Interviewer: The target is the head-tail adaptor protein from Alphaproteobacteria, with this sequence: MSGIAIGEMRERVTLQSPSRTPDGAGGAEVTWTSGATVWAKVEDRGGSERLAGERLAAGTKLRLTIRYRSGITTEMRVLWNARVLNIRAVGNPDGRKRFLVLDCEEET

The starting minibinder is: GDIEIDEEYDNGKIIFIRARAKKSLYKKALLEMIKILAEDLGKSVEEVKLKLLKNKKKKKPKNGLELDLYDEKGDNTTINIYIIQ

This is the structural model for those sequences.
């Protein structure tokens, strides 16, 4: 089993949640509200394999490891060094409340 | 100054605290972390110290406070305490 080394959590990332704001025309715009800024380990998952006709959102795949916390969902995203990382999956790798692993895809 | 402490909160409570300092300042940094934790937990400094010592003896604590040391190159250290609920 690959261990999770706390010392490797050296990046600062900000967790963001969507907020819906009326636009005055009967619709709503989604904006992003920043929440906690936390330490993270950021791993490049070897880059996305490009497919013929790939989705334009198929970007760099990153795996983030953060300290366990409540309320992380796939509706959220992460801001890291001005890069936007959409959360695609949330995992608890050791079955204990020590860490969360966020499988992310960078928005280009 | 010489000791850099960062806290991470969830629902208004500390879930992770990290200190970065020179190894020679380890005891001072740890004491400062314990003071912060004691205030957050509503406990005395001595209660937090005891809890850390108790959990240090366990390989896989299920709850409580877990201390983790990560020595940097040279004379620096990183001290991590996480609160497992």
């Amino acid at each position: 089993m690959s261990g999770i080394a706390i010392g490797e959590m050296r990046e600062r990332v900000t967790l963001q949640s969507p907020s819906r704001t009326p636009d005055g025309a009967g619709g709503a715009e989604v904006t992003w509200t920043s929440g906690a800024t936390v330490w993270a380990k950021v791993e490049d998952r070897g880059g996305s394999e490009r497919l013929a006709g790939e989705r334009l959102a198929a970007g760099t795949k990153l795996r983030l490891t953060i300290r366990y916390r409540s309320g992380i969902t796939t509706e959220m995203r992460v801001l890291w060094n001005a890069r936007v990382l959409n959360i695609r999956a949330v995992g608890n790798p050791d079955g204990r409340k020590r860490f969360l692993v966020l499988d992310c895809e960078e928005e280009t | 100054g010489d000791i850099e402490i960062d806290e991470e909160y969830d629902n208004g409570k500390i879930i992770f605290i990290r200190a970065r300092a020179k190894k020679s300042l380890y005891k001072k940094a740890l004491l400062e972390m314990i003071k912060i934790l004691a205030e957050d937990l509503g406990k005395s400094v001595e209660e937090v110290k005891l809890k850390l010592l108790k959990n240090k003896k366990k390989k896989k604590p299920k709850n409580g406070l877990e201390l983790d040391l990560y020595d940097e190159k040279g004379d620096n250290t990183t001290i991590n305490i996480y609160i497992i609920q």

Designer: All the structures and binding effects we discuss are predicted rather than measured.

Interviewer: Does the binder mutant D6L show enhanced predicted affinity over the starting sequence?

Designer: No, greatly diminished. D6, on the binder's first strand, only grazes target W39, yet with leucine there is no reliable model of the complex. So slight a contact doesn't explain the loss. The starting design remains the parent sequence.

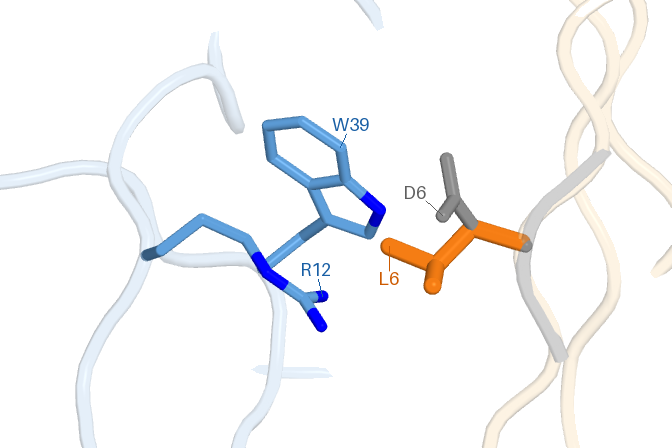
D6L overlaid on the parent's pose near target R12 and W39, with the old side chain gray, the new one orange and target residues blue. Only one of the repeated predictions is pictured each time, with dashes for its possible hydrogen bonds; the text follows the consensus of the predictions, so the two can differ.

Interviewer: Is E39K predicted to retain less affinity than the parent sequence?

Designer: No, about the same. Binder position 39 lies on the first helix, where neither glutamate nor lysine keeps in contact with the target, which probably explains why reversing the charge matters little. The substitution isn't kept.

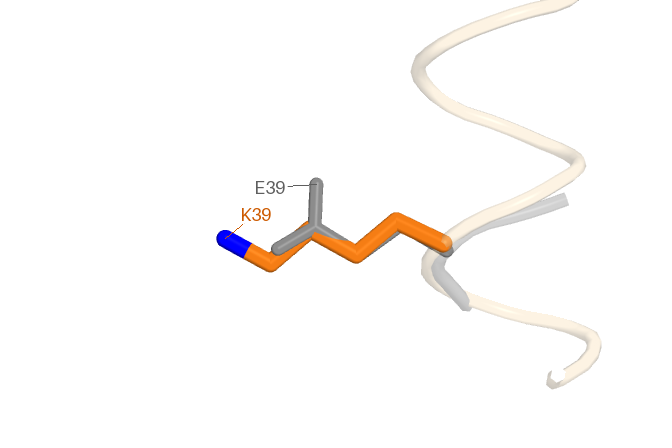
E39K, with no target residue near enough to draw.

Interviewer: Summarise the predicted binding consequence of I84F.

Designer: Essentially unaltered, so I84 stays. Both side chains rest against target R98 from the binder's fourth strand. Elsewhere, binder Y82 gains contact with target F99, while binder F16 and R18 lose contacts with target I6, and binder R20 leaves target W39.

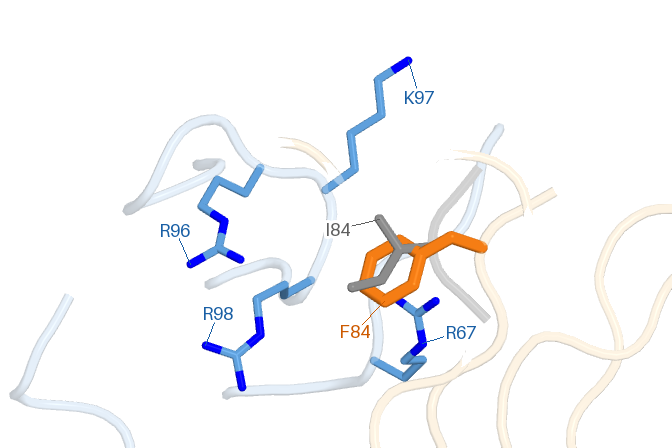
I84F beside target R67, R96, K97 and R98.

Interviewer: Does N80V improve on the parent's modelled affinity?

Designer: No, it falls sharply. Binder N80, also on the fourth strand, lies against target I6. Valine might seem a natural partner for isoleucine, but the mutant cannot be placed with confidence. The polar amide may matter in a way this contact doesn't reveal.

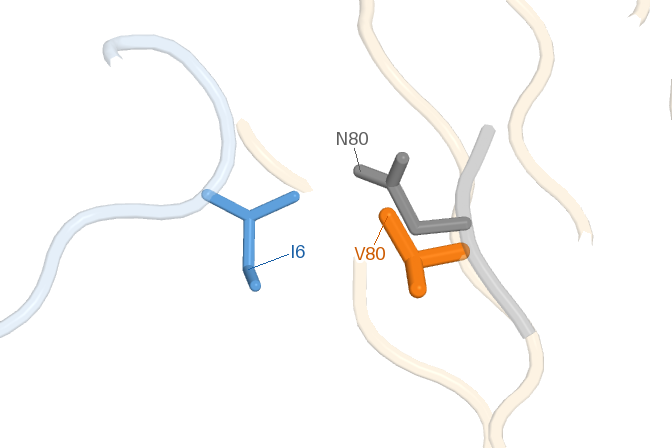
N80V beside target I6.

Interviewer: Is I84V expected to bind less tightly than the parent sequence?

Designer: No, about equally, and it isn't adopted. Isoleucine leans on target R98, whereas the shorter valine only skims target R67, K97 and R98. Together with the phenylalanine result, that suggests the exact size of a nonpolar side chain matters little here.

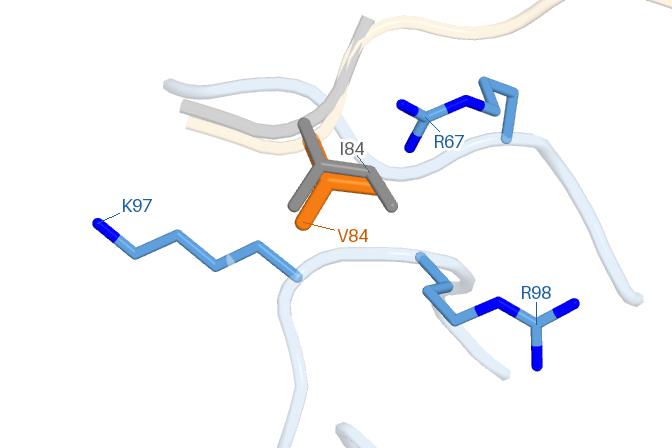
I84V near target R67, K97 and R98.

Interviewer: What does R18N do to predicted binding?

Designer: It reduces it severely. From the binder's second strand, R18 hydrogen-bonds to the backbone of target I6 and M9 and lies against target W39. Asparagine yields no dependable bound arrangement. It can donate hydrogen bonds too, but probably lacks the reach.

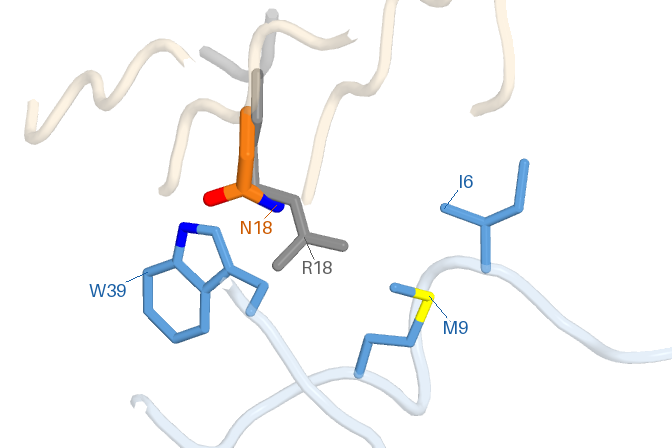
R18N with target I6, M9 and W39.

Interviewer: Does D68M show enhanced computed affinity?

Designer: No, it is far lower. D68, on the binder's third strand, sits against target I6, and methionine leaves the binder's placement uncertain. As at position 80, a hydrophobic neighbour on the target doesn't ensure that a hydrophobic replacement helps.

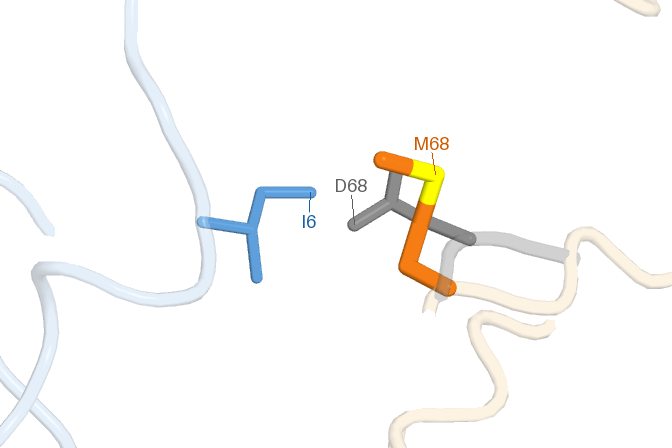
D68M beside target I6.

Interviewer: Does E72D retain less predicted affinity than the parent sequence?

Designer: No, it retains roughly the same. Binder E72 forms a salt bridge from a loop to target R10, while the shorter aspartate has no lasting target contact. The bridge appears dispensable, perhaps because water competes for both charges. The parent keeps E72.

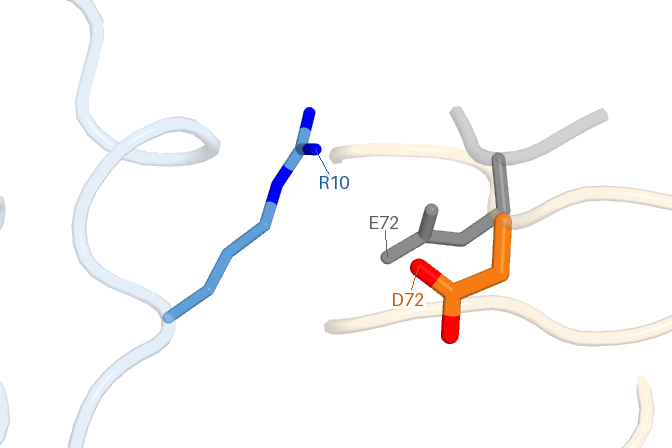
E72D near target R10.

Interviewer: Summarise the modelled effect of E8F.

Designer: Greatly reduced binding. E8, on the binder's first strand, rests on target V38 and hydrogen-bonds to the backbone of target W39. Phenylalanine gives no trustworthy complex, plausibly because its ring is bulkier and cannot replace glutamate's polar interaction.

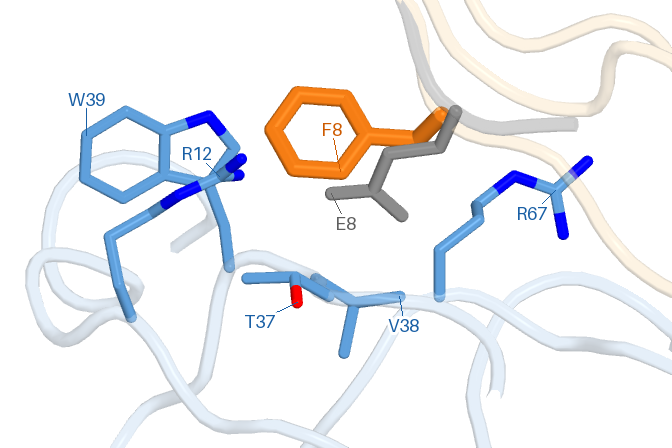
E8F overlaid on the parent's pose, with target R12, T37, V38, W39 and R67.

Interviewer: Does Y70M show enhanced predicted affinity over the parent sequence?

Designer: Yes, enhanced. In this binder loop, tyrosine contacts target G7 and R10 and hydrogen-bonds to the latter. Methionine keeps the packing without the hydrogen bond, so a flexible chain may fit this surface better than a rigid ring. The Y70M mutant becomes the parent sequence.

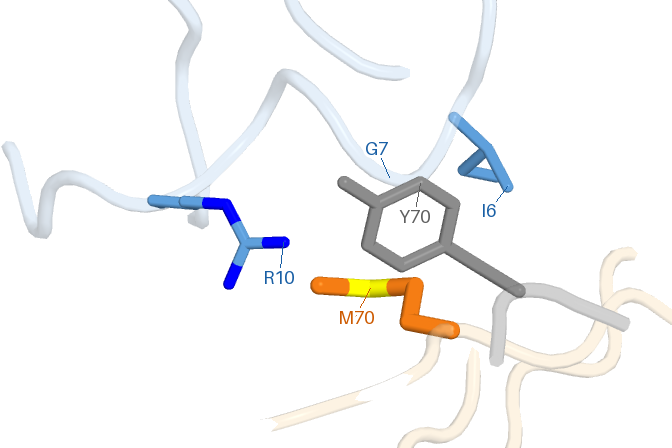
Y70M with target I6, G7 and R10.

Interviewer: Is E8Y predicted to retain less affinity than this new parent?

Designer: Yes, far less. Glutamate's contacts with target V38 and the W39 backbone give way to an unresolved binding mode. Tyrosine's hydroxyl doesn't rescue an aromatic ring here, suggesting that the site prefers glutamate's shape or charge.

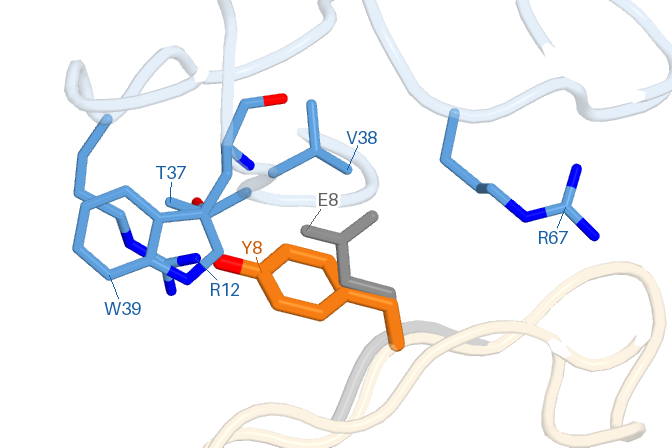
E8Y overlaid on the parent's pose, with target R12, T37, V38, W39 and R67.

Interviewer: What is the computed binding consequence of D10A?

Designer: A large reduction. Binder D10, on the first strand, nestles against target R69 and S70, hydrogen-bonding to both the backbone and side chain of that serine. With alanine, no convincing complex emerges. Removing the carboxylate probably takes away a polar anchor.

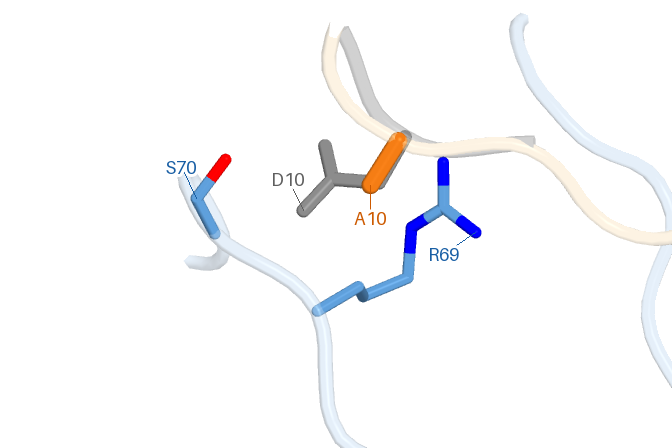
D10A overlaid on the parent's pose, beside target R69 and S70.

Interviewer: Does R18V raise the expected affinity?

Designer: No, it lowers it drastically. In this parent, binder R18 bonds to the backbone of target M9 and rests against target W39. The valine mutant has no reliable placement. Valine generally suits strands, but it is short and offers no side-chain hydrogen bond.

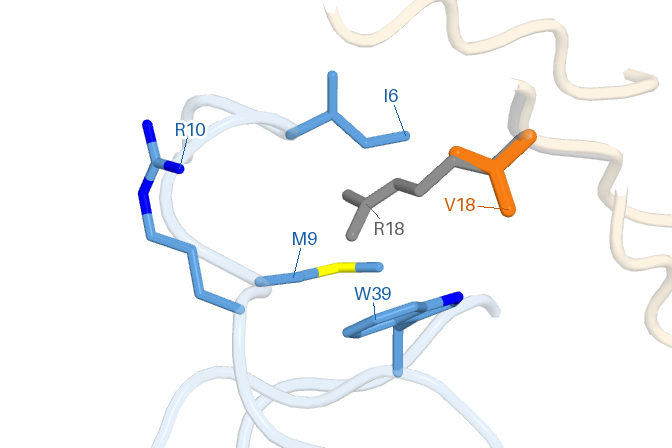
R18V overlaid on the parent's pose, with target I6, M9, R10 and W39.

Interviewer: Does I84K retain less modelled affinity than the parent sequence?

Designer: Yes, much less. Binder I84 now only brushes target R67, R96 and R98, yet lysine leaves the complex poorly defined. Since phenylalanine and valine are tolerated in the earlier parent, the likely trouble is a positive charge among those arginines.

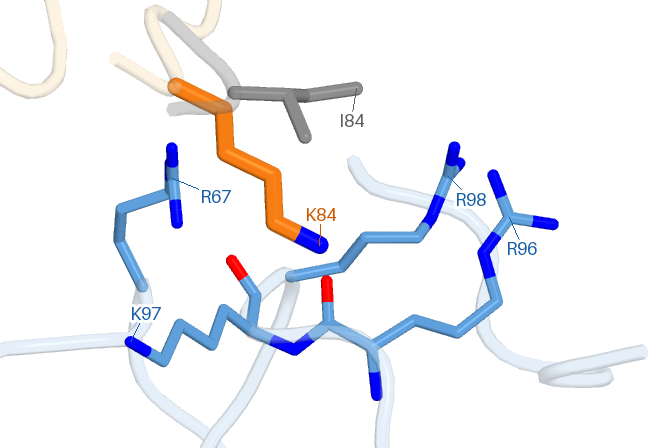
I84K overlaid on the parent's pose, near target R67, R96, K97 and R98.

Interviewer: Summarise what I83W does to predicted binding.

Designer: It leaves it about the same, so I83 stays. This fourth-strand binder position hydrogen-bonds to target R67 through its own backbone, and tryptophan preserves that, which may explain the tolerance. Some packing is lost elsewhere, between binder D10 and target S70, and between binder I15 and target R67 and R69.

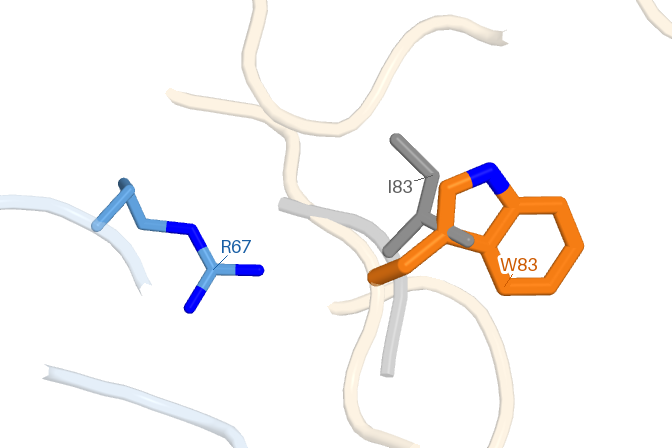
I83W beside target R67.

Interviewer: Does R18L show enhanced computed affinity over the parent sequence?

Designer: No, strongly diminished, with no credible bound position. Leucine could in principle lie against target W39 as arginine does, but its side chain cannot bond to the backbone of target M9. Hydrophobic contact alone seems insufficient.

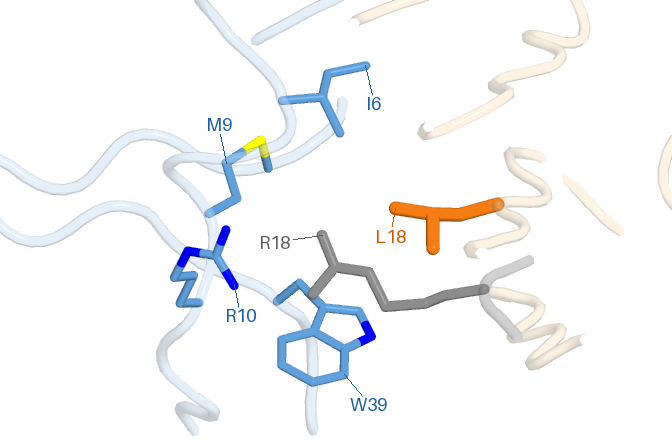
R18L with target I6, M9, R10 and W39.

Interviewer: Is F16M predicted to retain less affinity than the parent sequence?

Designer: No, it holds more. On the binder's second strand, phenylalanine touches target I6, M9, W39 and R67, while methionine keeps only M9 and R67. Binder D68 gains a hydrogen bond to the backbone of target G7, but binder N80 leaves target I6, and binder Y82 loses its packing and hydrogen bond with target R98.

Those contacts don't readily explain the gain, though a flexible side chain may let the surfaces settle more comfortably. The parent sequence now carries F16M+Y70M.

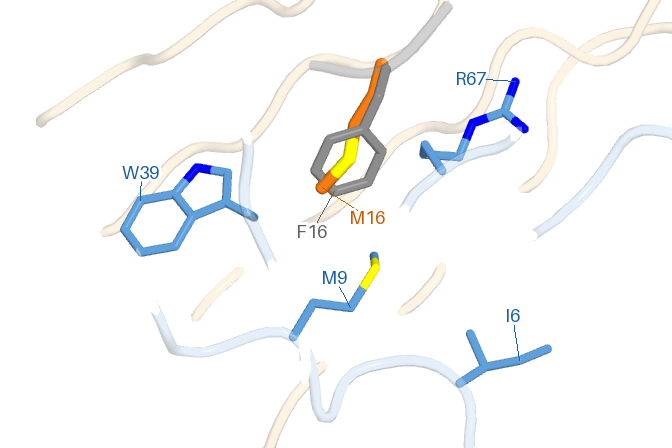
F16M among target I6, M9, W39 and R67.

Interviewer: What is the modelled consequence of R18I?

Designer: Reduced binding, so R18 stays. Isoleucine loses the bond to the backbone of target M9 and scarcely reaches target W39, and the binder shifts. Binder R20 takes over that backbone bond, and binder M16 meets target W39. Binder D68 trades its bond to target G7 for a salt bridge with target R98, while binder M70 comes away from target G7 and R10. The new contacts apparently compensate only in part.

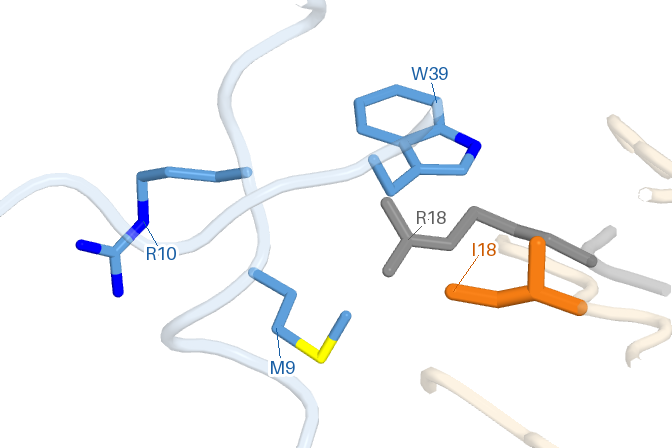
R18I with target M9, R10 and W39.

Interviewer: Does D71L show enhanced predicted affinity over the parent sequence?

Designer: Yes, enhanced, and it is carried forward. This binder loop position hydrogen-bonds through its backbone to target R10 with either side chain, and binder D68 loses its bond to target G7. The contacts don't account for the improvement. An effect on the loop's preferred shape is one possibility.

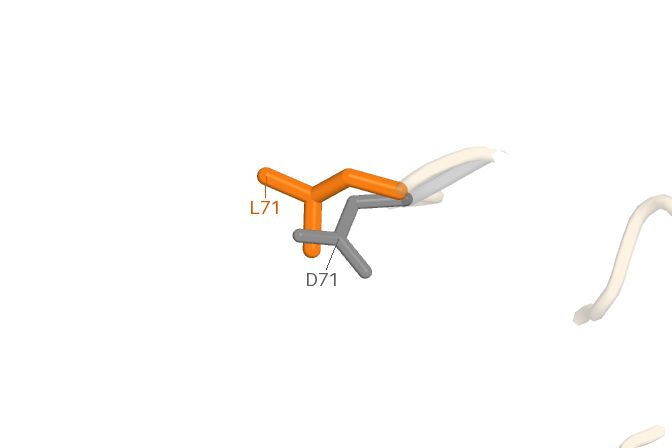
D71L, with no target residue near enough to draw.

Interviewer: Which design comes out best overall?

Designer: F16M+Y70M+D71L, which has a confidently modelled interface and is predicted to bind far better than the starting design. Its sequence is: GDIEIDEEYDNGKIIMIRARAKKSLYKKALLEMIKILAEDLGKSVEEVKLKLLKNKKKKKPKNGLELDLMLEKGDNTTINIYIIQ

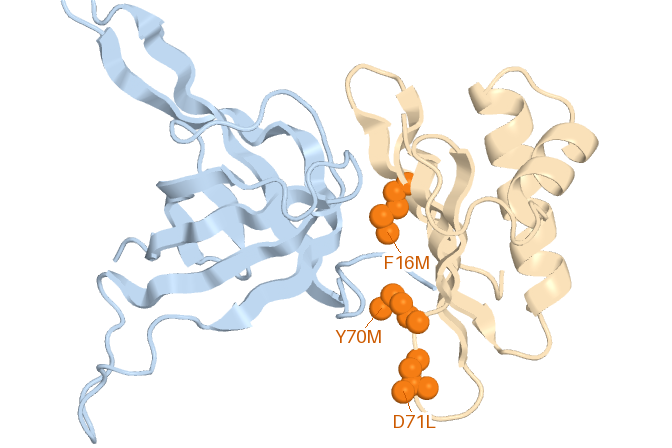
The whole final complex, with the target pale blue, the binder pale orange and the F16M+Y70M+D71L side chains as orange spheres.

Interviewer: So what does this target want from a binder?

Designer: The predictions favor keeping polar anchors on the binder's first two strands: glutamate at 8 for target V38 and W39, aspartate at 10 for target R69 and S70, and arginine at 18 for target W39 and the M9 backbone. The binder's own backbone adds hydrogen bonds, from position 9 to target R69, from 15 and 83 to target R67, and from 71 to target R10.

Around those anchors, they favor flexible methionine over the original aromatics at binder position 16, against target M9 and R67, and at 70, against target E8 and R10 in the final model. They also prefer leucine to aspartate at 71. Binder positions 39, 72 and 83 tolerate the substitutions tried, and 84 accepts nonpolar side chains of different sizes.

They argue against aromatics at binder position 8, alanine at 10, shorter uncharged residues at 18, and lysine at 84 beside the target's arginines. They also favor leaving binder D6, D68 and N80 alone, since the hydrophobic replacement tried at each sharply weakens predicted binding, however modest the original contacts look.